Client: A lone arginine stands among the many glutamates and aspartates of this site. The target is a TraR/DksA family transcriptional regulator from Gammaproteobacteria, possibly just one domain of it.

Target sequence: MDTKQIKNKLLAQRAELLRRVAAIKADFAQGKPADFSEQTTESENDDVLRSLRLEAETEIRQINRALEQIDAGEYGTCERCGDAIPAGRLEAIPEATLCTRCA

Starting minibinder: QEEAERAELLAELRAILEEADALFKRHGGRMRFILDVAKEDLERGRLTKPMLRRFVRFFSRQIHRRAFKSPPQ

In silico complex, binder last:
Amino acid sequence: MDTKQIKNKLLAQRAELLRRVAAIKADFAQGKPADFSEQTTESENDDVLRSLRLEAETEIRQINRALEQIDAGEYGTCERCGDAIPAGRLEAIPEATLCTRCA
Amino acid sequence: QEEAERAELLAELRAILEEADALFKRHGGRMRFILDVAKEDLERGRLTKPMLRRFVRFFSRQIHRRAFKSPPQ
């Protein structure tokens, strides 16, 4: 498995998620849009935006853990039990740090 | 066929996003942002099941609110 290719993929994913988090934070800093006529339930918009940020932040943390494993030479080893993480799992979820059993 | 419920939600979200994009084309602010993110995540296959359900519910309600001015009879 080419960890340099995986590292580059993870870095690209993280950059995109960071841009999303920043955009959401900027939106909340601006307050409500002046064109509220298309919205009748601002709490629903807020809930969706909060969910998007939480999902992105969670993925960013997972990516950071995987990058730490790559830098330490430990990528592909479950950080809970030490077993090898199946190659198929790493292909689907490059940011995985736990094997199927520990996840 | 494998995940019939998930496949149905994905197909529904795809159709809903296409309709929402057309209906809210000139809207700015949060609606435009949420639309863009949902389209991006759908294209890249990054939707978790909870987020999928949240998008379907959210956009369905926004479309119905806009569409429920009585159409001409």

What surrounds that arginine?

Consultant: The target's R20 lies beside a hydrophobic patch, including I24, V48, L49 and L52, with an acidic rim. The binder faces it with helices 2 and 3. All structures and outcomes here are computed, and none has been checked by experiment.

Client: In binder helix 2, R30 rests against target D27 and L49 and forms salt bridges with D27 and D46, while D41 pairs with target R20. Is the R30L, D41N mutant predicted to bind more weakly than the starting design, or more strongly?

Consultant: Far more weakly, the predictions say. It has no reliable modelled pose. Both mutations remove a charge that complements the target, but their effects can't be separated.

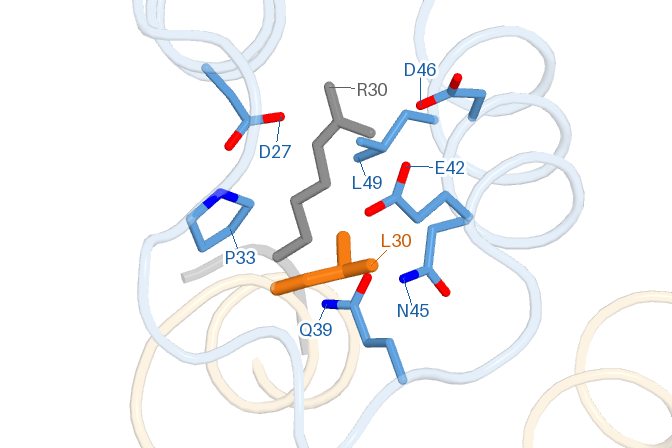
R30L laid onto the earlier pose near target D27, D46 and L49, with the old side chain gray, the new one orange and target residues blue. In every panel, a dashed line is a polar contact in that particular model; only those that persist from model to model count as bonds in the text.

Client: Binder I34, in helix 2, nestles against target N45, V48 and L49. Suppose someone swaps in I34V. Is that an upgrade?

Consultant: No, a predicted downgrade, with no dependable placement on the target. Valine is one carbon shorter and may leave this hydrophobic spot underfilled.

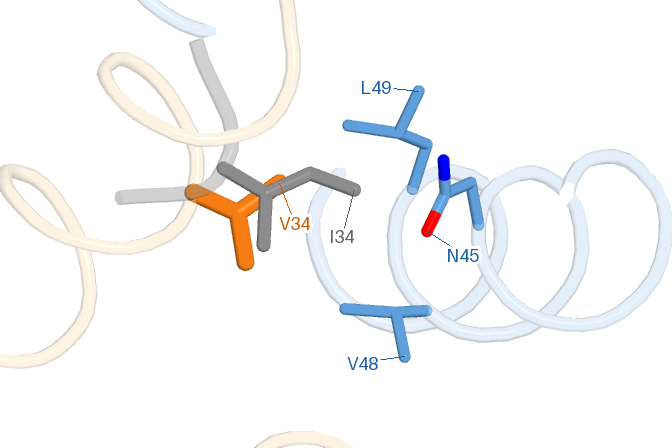
I34V beside target N45, V48 and L49.

Client: In binder helix 3, R54 touches target V48 and hydrogen-bonds to S51, F58 covers target E44, N45 and V48, and R61 pairs with E44. Do R54T, F58I and R61A together improve or worsen predicted binding?

Consultant: They worsen it, by prediction. T54 only grazes V48, I58 keeps just V48, and A61 loses contact. Binder M51 picks up target E55, but binder Q62 loses its hydrogen bond to E44. The smaller side chains probably cover too little surface.

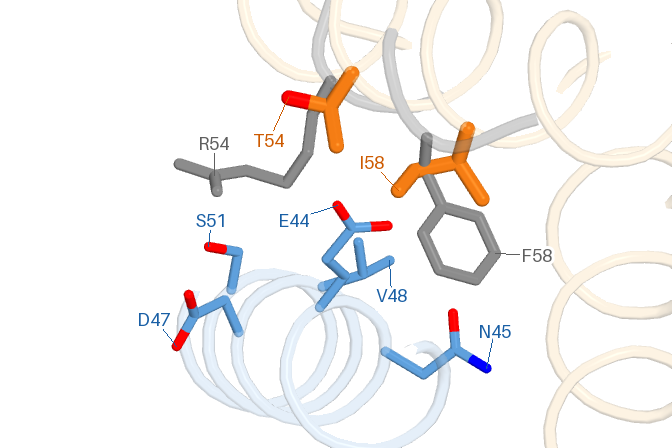
F58I and R54T near target E44, N45, V48 and S51.

Client: Back in binder helix 2, F33 lies against target A23, I24 and L49, and V37 against target R20 and L52. Would you expect F33E with V37G to help engagement?

Consultant: No, they are expected to hinder it badly, and no trustworthy pose emerges. Glutamate puts a charge against hydrophobic residues, while glycine removes a side chain and tends to loosen helices. Either could be responsible.

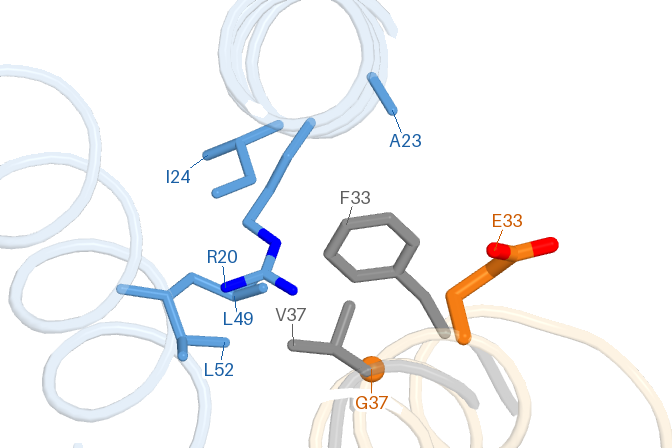
F33E and V37G laid onto the earlier pose by target R20, A23, I24, L49 and L52.

Client: Take binder R30 again, with its salt bridges to target D27 and D46. Is R30S predicted to bind more weakly than the incumbent, or more strongly?

Consultant: Probably neither; they come out roughly equal. S30 hydrogen-bonds to D27 and touches target N45, while binder R65 loses a hydrogen bond to target T41. Those salt bridges seem dispensable, so the earlier double mutant may have suffered from leucine in a polar spot, from D41N, or both.

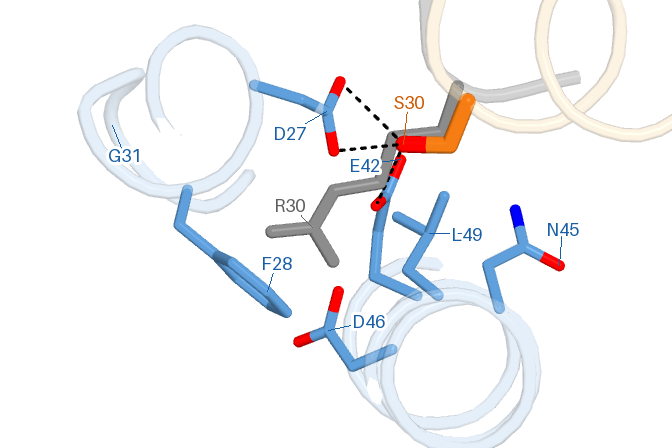
R30S near target D27, N45, D46 and L49.

Client: Binder R61 leans on target E44 and forms a salt bridge with it. Is R61S alone an upgrade?

Consultant: No, more of a wash in the predictions. Serine hardly reaches E44, but binder R65 also pairs with that glutamate and may suffice. This hints that R54T or F58I hurt the triple mutant more than R61A did.

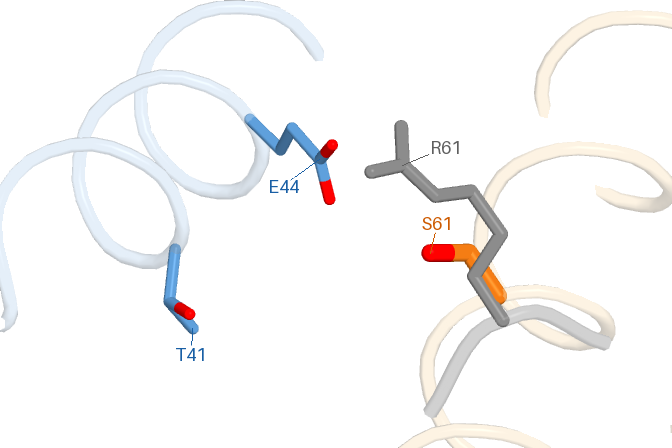
R61S near target T41 and E44.

Client: Binder R44, in helix 2, pairs with target E16, as binder R61 does with target E44. Does R44W with R61E improve or worsen modelled binding?

Consultant: It is predicted to worsen it. Neither new residue holds a contact. Binder R30 gains target N45, but binder M51, R54 and R65 each let go of something. Since serine is tolerated at 61, I suspect repulsion between the new glutamate and E44, the lost E16 pairing, or both.

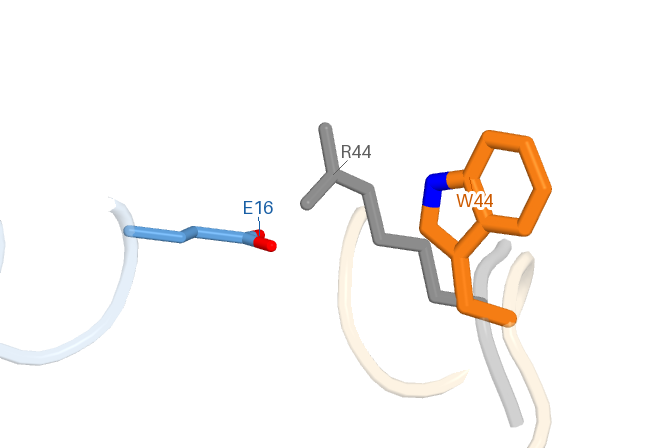
R44W beside target E16.

Client: Binder H27, in a loop, has no lasting target contact. Binder R65, in helix 3, touches target T40, hydrogen-bonds to T41 and pairs with E44. Would you expect H27A with R65M to help?

Consultant: No, predicted engagement seems unaffected. A27 stays clear, M65 just brushes T41 and E44, and binder R30 gains target N45. Binder R61 is still available to E44, so these arginines may cover for each other.

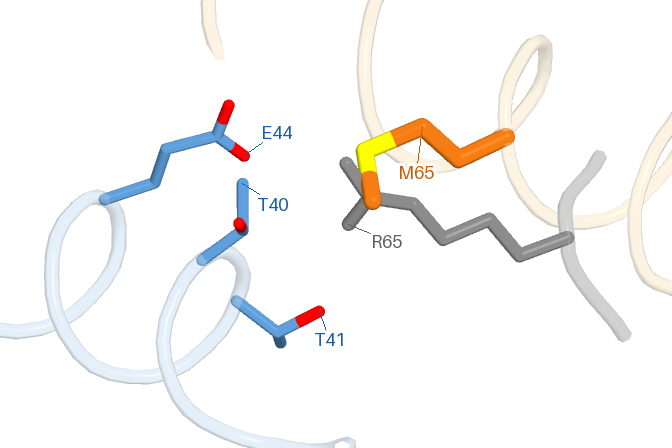
R65M near target T40, T41 and E44.

Client: In the loop between binder helices 2 and 3, R46 pairs with target E59 and T48 skims target E55. Is the R46H, T48S mutant expected to bind more weakly or more strongly?

Consultant: About equally, by prediction. H46 hydrogen-bonds to E59 and S48 to E55, which may make up for the lost salt bridge.

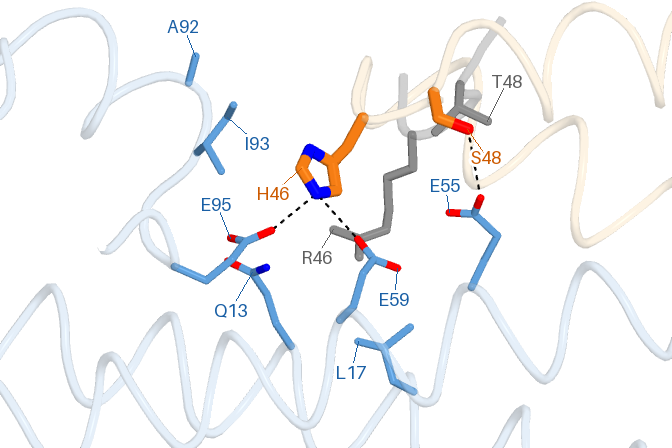
R46H and T48S near target E55, E59 and E95.

Client: Binder Q62, in helix 3, hydrogen-bonds to target E44. Suppose someone swaps in Q62K. An upgrade?

Consultant: Yes, a predicted upgrade, and it becomes the incumbent. K62 forms a salt bridge with E44 and a hydrogen bond to target N45, though binder R65 loses its bond to target T41. A long, positive side chain plausibly suits this acidic stretch.

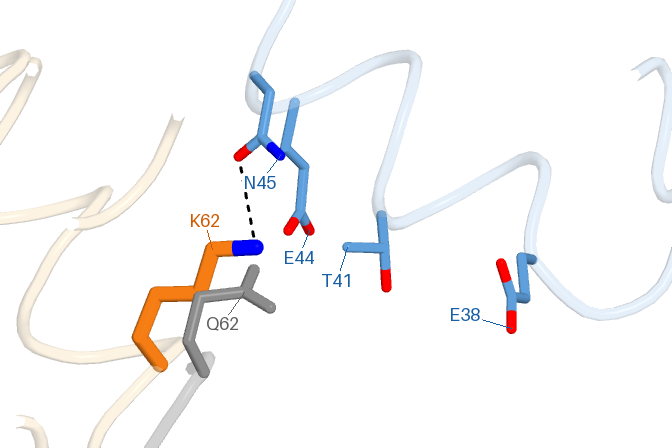
Q62K among target E38, T41, E44 and N45.

Client: Binder R46 pairs with target E59, and binder F58 covers target E44, N45 and V48. Does R46M with F58Y improve or worsen computed binding?

Consultant: Neither; the prediction looks neutral. M46 only grazes target E59 and E95. Y58 keeps the ring's contacts and hydrogen-bonds to N45, while binder K62 loses its own bond there and binder F55 gains V48. The gains and losses may cancel.

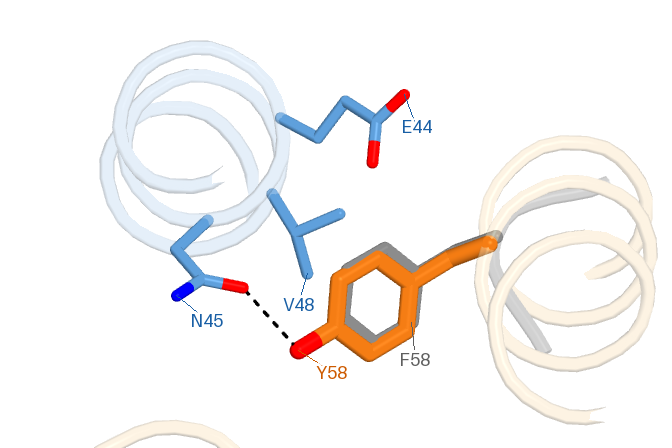
F58Y against target E44, N45 and V48.

Client: Binder M51, in helix 3, touches target S51 and L52, and binder R46 still pairs with target E59. Would you expect R46K with M51Q to help?

Consultant: Yes, they are expected to help, and both are carried forward. K46 pairs with target E59 and E95. Q51 lies against target E55 and hydrogen-bonds to it, and binder R54 trades target S51 for a salt bridge with E55. Better pairing with the acidic rim may explain the gain, though this mutant alone can't apportion it.

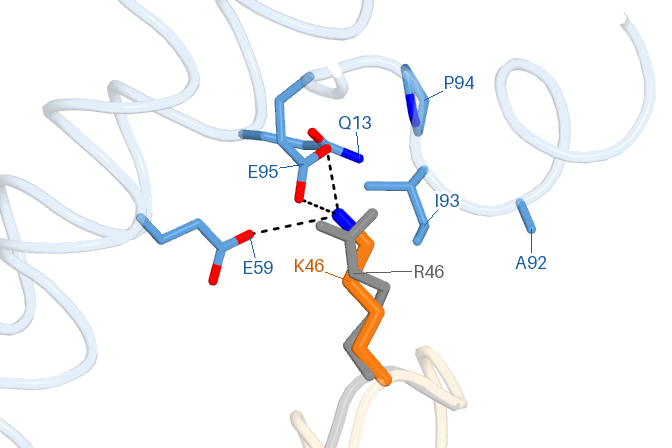
R46K near target E59, P94 and E95.

Client: Binder E40, in helix 2, pairs with target R20 but sits near the like-charged E16. Binder R54 contacts target V48 and E55, and binder K62 hydrogen-bonds to target N45. Is the E40Q, R54Y, K62Q mutant predicted to bind more weakly than the incumbent, or more strongly?

Consultant: Much more weakly, the predictions say. Q40 hydrogen-bonds to E16 and R20, Y54 keeps V48 but loses the E55 salt bridge, and Q62 returns to target E44. Binder R30 loses N45. Removing positive charges facing an acidic surface is a likely cause, and K62Q undoes an earlier gain.

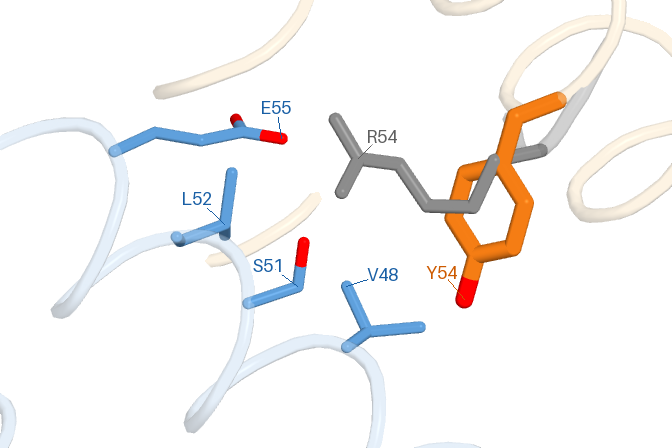
R54Y near target V48, S51, L52 and E55.

Client: Binder K46 pairs with target E59 and E95. Is going back with K46R an upgrade?

Consultant: No, a predicted wash, so lysine stays. Arginine reaches the same glutamates. That points to M51Q as the main source of the gain it shared with R46K.

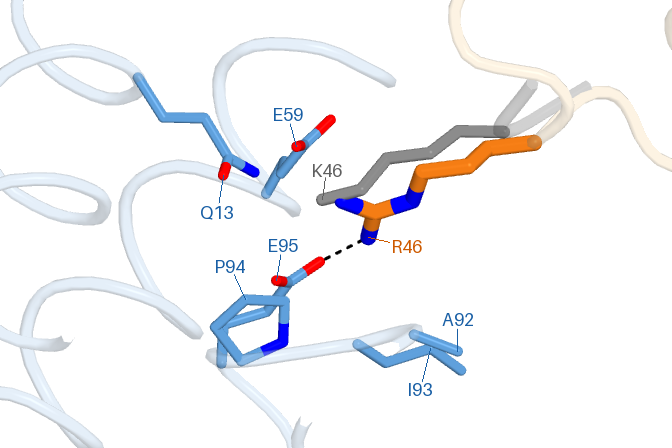
K46R near target E59, P94 and E95.

Client: Binder G28, in a loop, makes no lasting contact. Binder F33 touches target A23, I24 and L49, and binder E40 sits between target R20 and E16. Do G28P, F33M and E40R improve or worsen modelled binding?

Consultant: They improve predicted binding, giving a new incumbent. P28 stays off the target, M33 keeps the hydrophobic contacts and adds target D27, and R40 pairs with E16. Binder R30 shifts from target E42 and N45 to F28, and binder K69 pairs with target E38. Turning repulsion into attraction at E16 is a plausible reason, but methionine's flexibility or a stiffer loop could contribute.

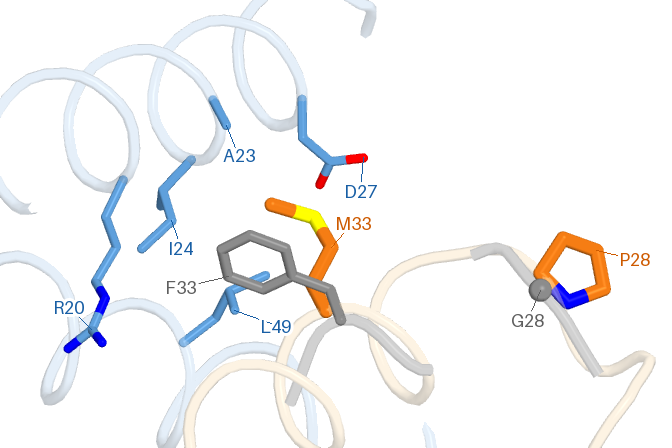
F33M and G28P, with target A23, I24, D27 and L49.

Client: Binder I34 now touches target N45, V48, L49 and L52. Would you expect I34L to help?

Consultant: No, it is expected to hinder engagement. L34 keeps the others but loses L52. Binder R30 trades target F28 for E42, and binder K69 loses target E38. With valine also faring worse, this spot seems to need both isoleucine's size and its branching.

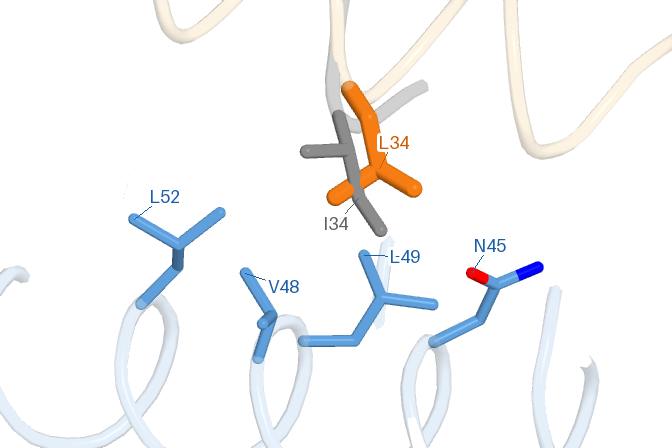
I34L against target N45, V48, L49 and L52.

Client: Which design comes out best overall?

Consultant: The one carrying G28P, F33M, E40R, R46K, M51Q and Q62K. It is predicted to bind far better than the start, with a confidently modelled interface.

Final sequence: QEEAERAELLAELRAILEEADALFKRHPGRMRMILDVAKRDLERGKLTKPQLRRFVRFFSRKIHRRAFKSPPQ

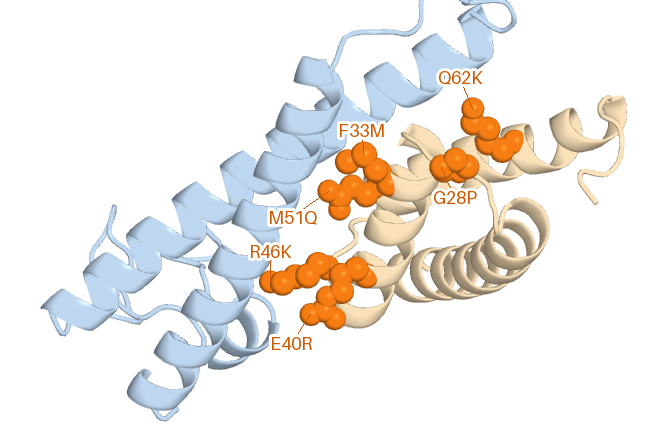
The whole final complex, with the target pale blue, the binder pale orange and the side chains that differ from the start as orange spheres.

Client: So what does this target want from a binder?

Consultant: The predictions favor a hydrophobic center over target I24, V48, L49 and L52. On the binder, that means isoleucine at 34, methionine or phenylalanine at 33, valine at 37, phenylalanine at 55 and an aromatic ring at 58, though only 34 is varied alone.

Around it they favor mostly positive or hydrogen-bonding side chains: binder R40 for target E16, Q51 and R54 for target E55, and K62 near target E44 and N45. The target's R20 is the exception, met by binder D41. Binder positions 30, 46, 61 and 65 tolerate some uncharged replacements, so a salt bridge is not automatically valuable.

They argue against shrinking or charging the center, reshaping I34, placing acids beside the target's glutamates, and stripping several positive charges from the rim at once.